# A nanobody against a Paenibacillus deaminase

A glutamate projects from one of the target's helices, flanked by leucines and near a strand bearing three consecutive isoleucines. This mixed surface belongs to the cytidine and deoxycytidylate deaminase zinc-binding region from Paenibacillus.

Target: MMYIEEVLKLAVELADENEQSGRGGRYGAVLMMNGIIIATGTNDVTRNCDPTAHAEIQAIRTACHTLKITELKDCEMYASDEPCPMCMSAIRWSGINRIYYARPSEPGFQTEWNERAVFASLHPME

Starting nanobody: QVQLVESGGGSVQPGGSLRLSCVVSGYISSFKEIGWFRQVPGKGLEWVSGIVPKRGLTYYADSVKGRFTISQDNAKNTVYLQMNSLKPEDTAMYYCAASHTYSIDPDLYDYWGKGTQVTVSS

Folding the sequences together gives this model.
């Protein structure tokens, strides 16, 4: 299905809303399982006083709680930005099959293992 | 204050059809997701279907895929669930609910209707 761009737009919109509200950084993530959005995440590092509360981590935590599972093998993640090394490790540990992202990271912050990561450039949002 | 009002429930024979309506006292586009849940007495809530009003994306539980269709009418601030090929196991109280996030977890839905009963029996 060619819904990757639409779901990435949702992740970017979550990121923008998170920043505009003052809640946290401009980062959003959407986790899908079998074509259904099962969880989302935004940056809550400052709000939660939790340095690991990145959007990707939050989405993983919420999905696992909702489904009462510890493995996300049939899932795909959609992130506003390229996941940092911590988040890529969590994505791998959880078993997530694929990660799409709209915005590459700054130089020197690139992920070490990218077989599952796909950069998907979006059309300008306005 | 947001209110959701379901209607359209009733009794029908197996194979029949019903259309549920959920009227929202506000803009349905102000929510990230509006969903239908159902509950059989003594069981937990089961997510049935969801719609993302801003983008028109729709989702279905495997148990209803191909038989149920969720849709929206923004002018009437209404979400519909068209239920076709109804089975006895579809008998339940059906609730519409609205959320400011994307999820199938009922705990993440902040606004709930009172429910409408659907009964499928021969």

Every structure and binding outcome here is a computer prediction, not a measurement. Numbering runs sequentially along each chain, without an antibody scheme. Each variant is built on and compared with the incumbent, the best design so far.

## Variant 1

Q: What does L108F do in the binder's CDR3?

A: Predicted affinity increases, and the change is kept. Leu108 has no consistent target contact, whereas the larger Phe108 rests against the target's Thr62, and binder Ile104 gains packing on target Ile38. The ring probably bridges a gap that leucine leaves open.

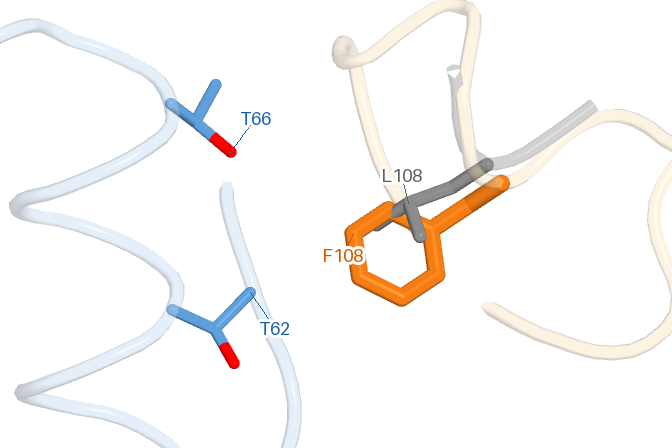
L108F near target Thr62 and Thr66, with the old side chain gray, the new one orange and target residues blue. In every panel, a dashed line is a polar contact in that particular model; a bond that most other predictions lack is treated as absent in the text.

## Variant 2

Q: How does L57M+I104W, spanning CDR2 and CDR3, fare?

A: It is predicted to bind far more weakly, with no reliable docking. In the incumbent, Leu57 only grazes target Leu10, while Ile104 lies against target Ile38. Tryptophan may be too bulky beside that strand, but the two changes cannot be separated.

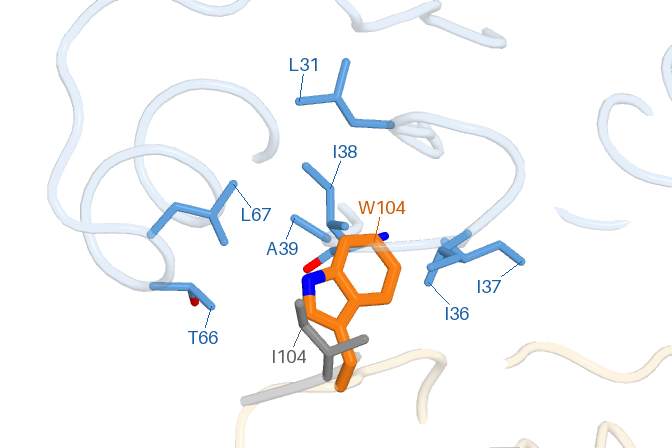
I104W overlaid on the incumbent's pose, near target Ile36, Ile37, Ile38 and Thr66.

## Variant 3

Q: What about L57I alone?

A: Predicted affinity is lower, so Leu57 stays. Isoleucine brushes the target's Glu6 as well as Leu10 but settles firmly on neither. These faint contacts do not explain the drop.

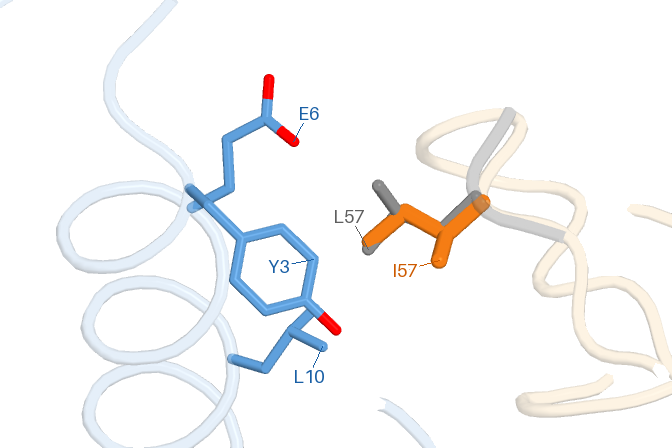
L57I beside target Tyr3, Glu6 and Leu10.

## Variant 4

Q: What follows from Y102L in CDR3?

A: Predicted affinity decreases sharply. Tyr102 spans the target's helix and strand, touching Leu10, Leu14, Ile37 and Thr40. With leucine, no dependable complex emerges, suggesting that hydrophobicity alone is insufficient here.

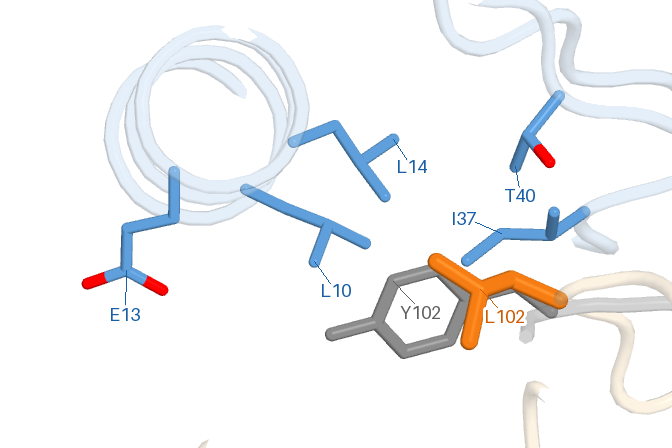
Y102L among target Leu10, Leu14, Ile37 and Thr40.

## Variant 5

Q: And Y102Q, at the same position?

A: This variant greatly underperforms in silico, and its placement is uncertain. A flexible, polar amide plausibly makes a poor partner for the largely nonpolar patch that tyrosine covers.

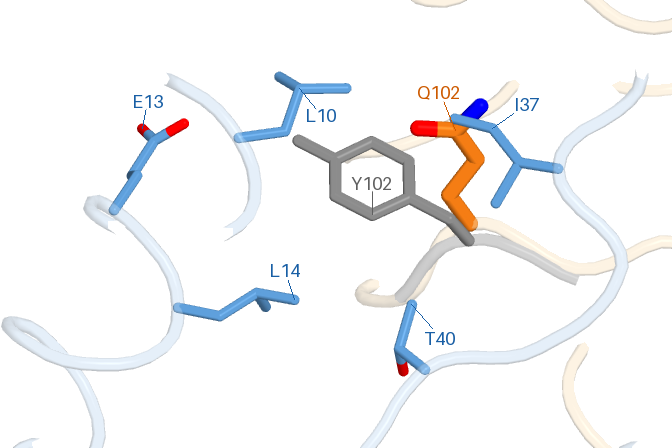
Y102Q overlaid on the incumbent's pose, near target Leu10, Leu14, Ile37 and Thr40.

## Variant 6

Q: How does D105Y in CDR3 compare?

A: It is predicted to bind more weakly. Asp105 touches and hydrogen-bonds to target Thr66; tyrosine gives up that bond while packing against Ile38, Thr66 and Leu67. Binder Ile104 shifts from target Ile38 to Ile36, and binder Thr101 loses its hydrogen bond to Thr40. The extra packing apparently cannot repay the disturbance to the loop.

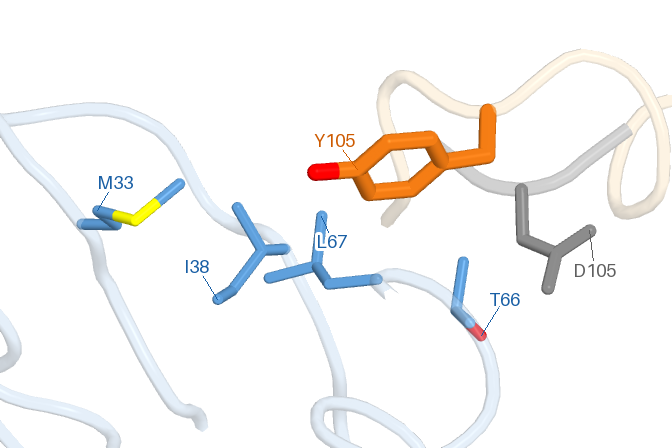
D105Y near target Ile38, Thr66 and Leu67.

## Variant 7

Q: What happens with S103F+I104M, neighbors in CDR3?

A: Predicted affinity is much lower, and no trustworthy pose results. The incumbent's small Ser103 skims target Ile37 and Ile38, and its Ile104 packs on Ile38. Crowding against the strand is plausible, though either change could be responsible.

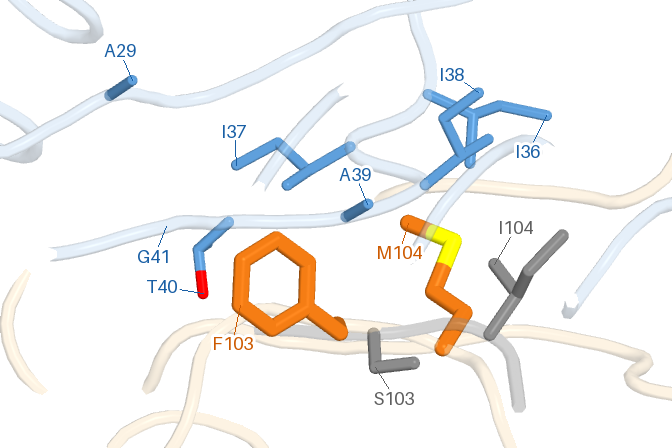
S103F+I104M overlaid on the incumbent's pose, along target Ile36 through Thr40.

## Variant 8

Q: What is the effect of Y102P?

A: It outperforms in silico and becomes the incumbent. Of tyrosine's target partners, proline retains only Thr40. Binder Lys32 gains a salt bridge to target Glu13, and binder Lys54 packs against that glutamate. Meanwhile binder Arg55, Tyr59 and Thr101 lose contacts with target Leu10, Gly35 and Thr40, respectively.

Since leucine and glutamine fare poorly, shrinking the side chain is unlikely to be the whole explanation. Proline restricts the backbone and may hold CDR3 in a favorable shape.

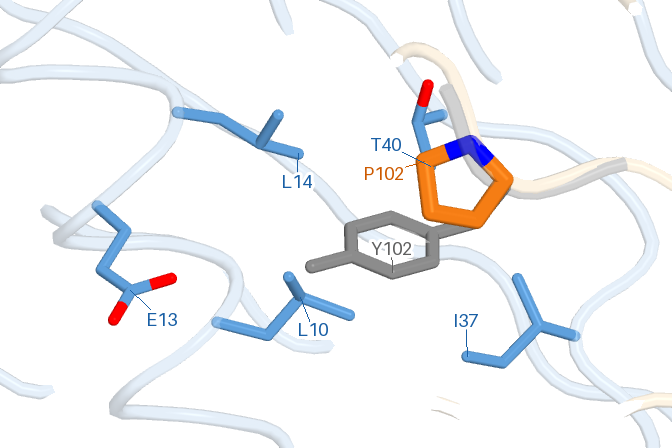
Y102P near target Leu10, Glu13, Leu14, Ile37 and Thr40.

## Variant 9

Q: Where does R55Y in CDR2 lead?

A: The variant is predicted to bind more tightly and is carried forward. Arg55 forms salt bridges with target Glu6 and Glu13 but lies against the like-charged Lys9. Tyrosine packs along Glu6, Lys9 and Leu10 and hydrogen-bonds to Glu13, which binder Lys32 now also packs against. A neutral ring probably covers this mixed-charge helix without the repulsion.

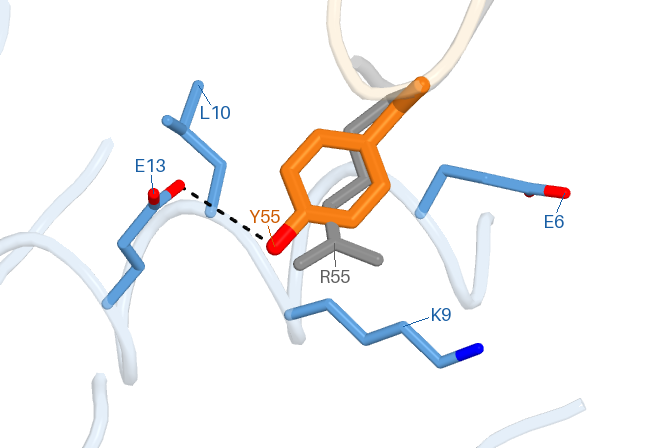
R55Y against target Glu6, Lys9, Leu10 and Glu13.

## Variant 10

Q: How does Y55H+D105Y perform?

A: Predicted affinity decreases steeply. His55 keeps tyrosine's contacts and adds a hydrogen bond to target Glu6. Tyr105 touches target Thr66 and Leu67 but lacks aspartate's hydrogen bond.

Binder Pro102 gains target Ile37, yet binder Lys32 stops packing on Glu13, Ile104 leaves Ile38, and Ser103 loses its hydrogen bond to the Ile38 backbone. Variant 6 makes D105Y a suspect, but histidine's share is unknown.

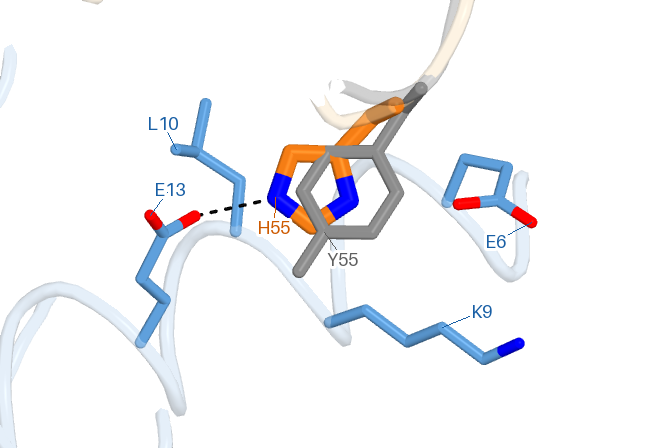
Y55H against target Glu6, Lys9, Leu10 and Glu13.

## Variant 11

Q: What does D105L do by itself?

A: Predicted affinity is far lower. Leucine still touches target Thr66 but cannot hydrogen-bond through its side chain. Binder Lys32, Ser103 and Ile104 suffer the same losses as in variant 10, although Pro102 gains target Ile37 and Phe108 gains Thr66. With both leucine and tyrosine faring worse, aspartate's hydrogen bond seems to help position CDR3.

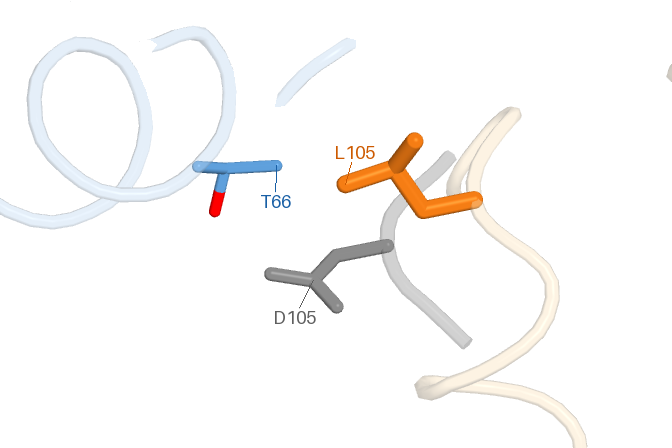
D105L beside target Thr66.

## Variant 12

Q: What comes of P102W?

A: It underperforms in silico by a wide margin, leaving no credible pose. Pro102 sits compactly on target Thr40. Tryptophan removes the backbone constraint and may be too large for a space that accommodates tyrosine.

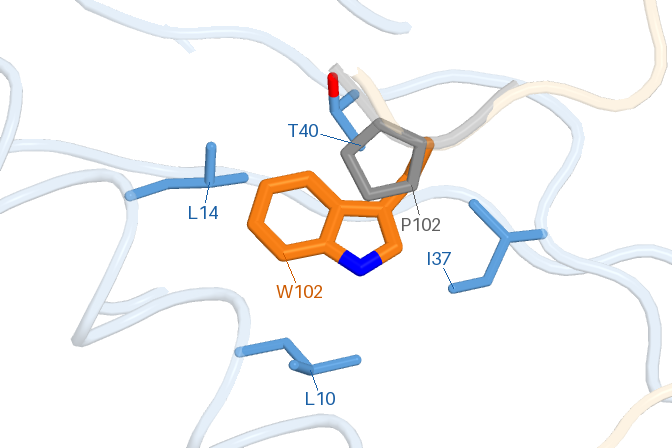
P102W among target Leu10, Leu14, Ile37 and Thr40.

## Variant 13

Q: How does K32F in CDR1 fare?

A: It is predicted to bind much more weakly, and the docking is unresolved. Lys32 packs on target Leu10 and Glu13 and forms salt bridges with Glu13 and Glu17. Phenylalanine offers nonpolar surface but no charge, probably leaving those carboxylates poorly compensated.

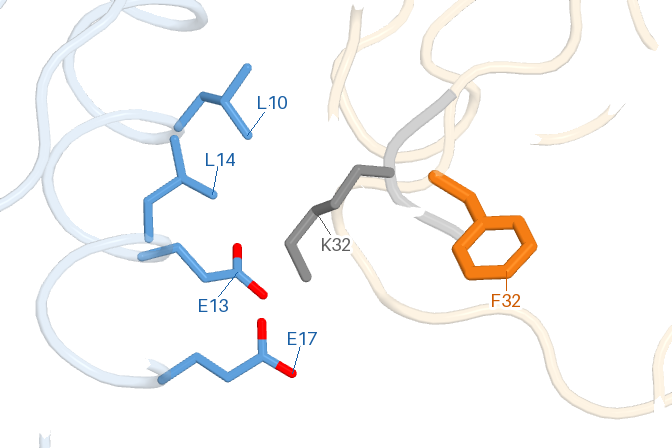
K32F near target Leu10, Glu13, Leu14 and Glu17.

## Variant 14

Q: And K32E?

A: Predicted affinity decreases drastically, again without a reliable complex. Glutamate would put negative charge beside target Glu13 and Glu17. Together, the two replacements suggest that lysine's positive charge matters.

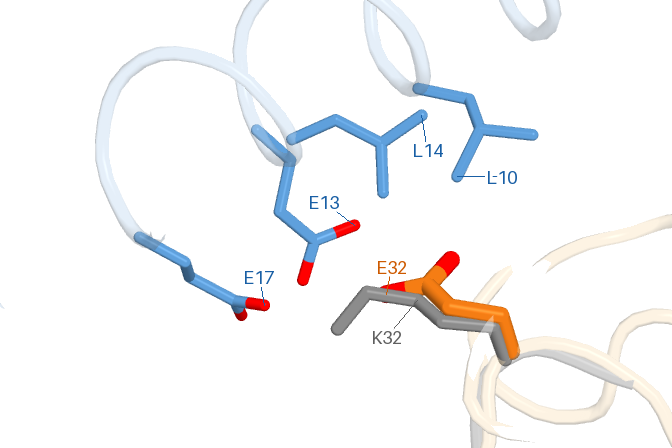
K32E overlaid on the incumbent's pose, near target Glu13 and Glu17.

## Variant 15

Q: What results from L57I+Y59G in CDR2?

A: Predicted affinity is higher, and both changes are kept. Leu57 packs only on target Glu6, while Ile57 also reaches Val7 and Ile37. Tyr59 covers target Gly35, Ile36 and Ile37, whereas glycine merely grazes Gly35. Binder Tyr55 gains packing on Glu13 as Lys32 loses it, and Pro102 gains Ile37.

Removing the ring may make room for isoleucine, which underperforms alone in variant 3. However, that background differs and Y59G is never tested alone, so neither change earns sole credit.

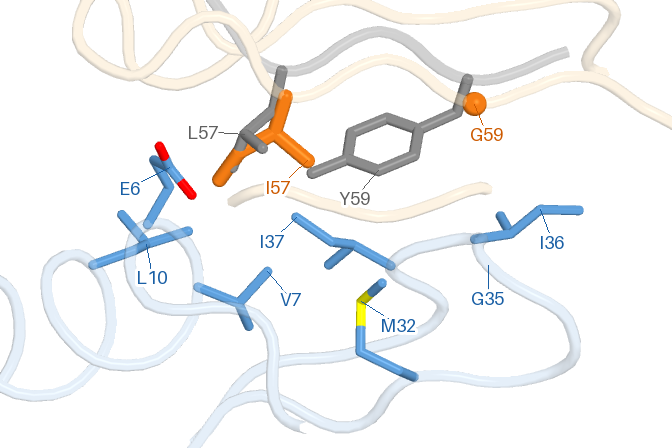
L57I+Y59G near target Glu6, Val7, Gly35, Ile36 and Ile37.

## What the target wants

The best design carries R55Y+L57I+Y59G+Y102P+L108F. It is predicted to bind far more tightly than the start, with a confidently modelled interface.

Final nanobody: QVQLVESGGGSVQPGGSLRLSCVVSGYISSFKEIGWFRQVPGKGLEWVSGIVPKYGITGYADSVKGRFTISQDNAKNTVYLQMNSLKPEDTAMYYCAASHTPSIDPDFYDYWGKGTQVTVSS

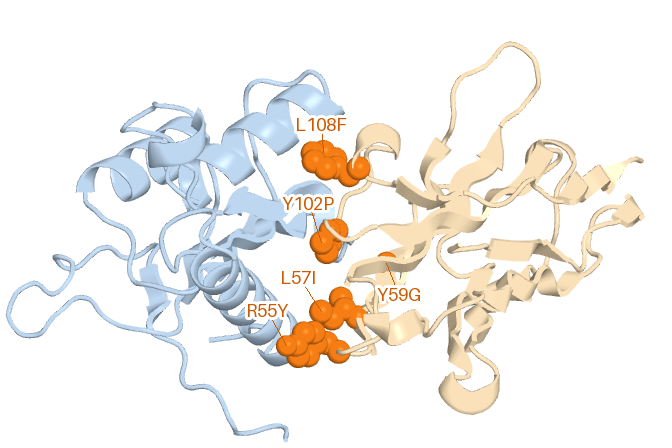
The final complex, with the target pale blue, the binder pale orange and side chains differing from the start as orange spheres.

Along the target's helix, the predictions favor positive charge from binder Lys32 facing Glu13 and Glu17, and a neutral, hydrogen-bonding Tyr55 lying over Glu6, Lys9, Leu10 and Glu13. Binder Lys54 also pairs with Glu13, though it is never varied.

On the strand, they favor compact nonpolar residues: binder Pro102 against Ile37 and Thr40, Ile104 against Ile38, and Ile57 against Ile37 when accompanied by Gly59. The untested framework residue Trp47 covers target Ile36. On the other helix, binder Asp105 supplies a hydrogen bond to Thr66 and Phe108 an aromatic ring for Thr62.

The predictions disfavor phenylalanine or glutamate at binder position 32, leucine, glutamine or tryptophan at 102, and leucine or tyrosine at 105. Added bulk at 103 and 104 also looks risky, although that evidence comes only from paired changes.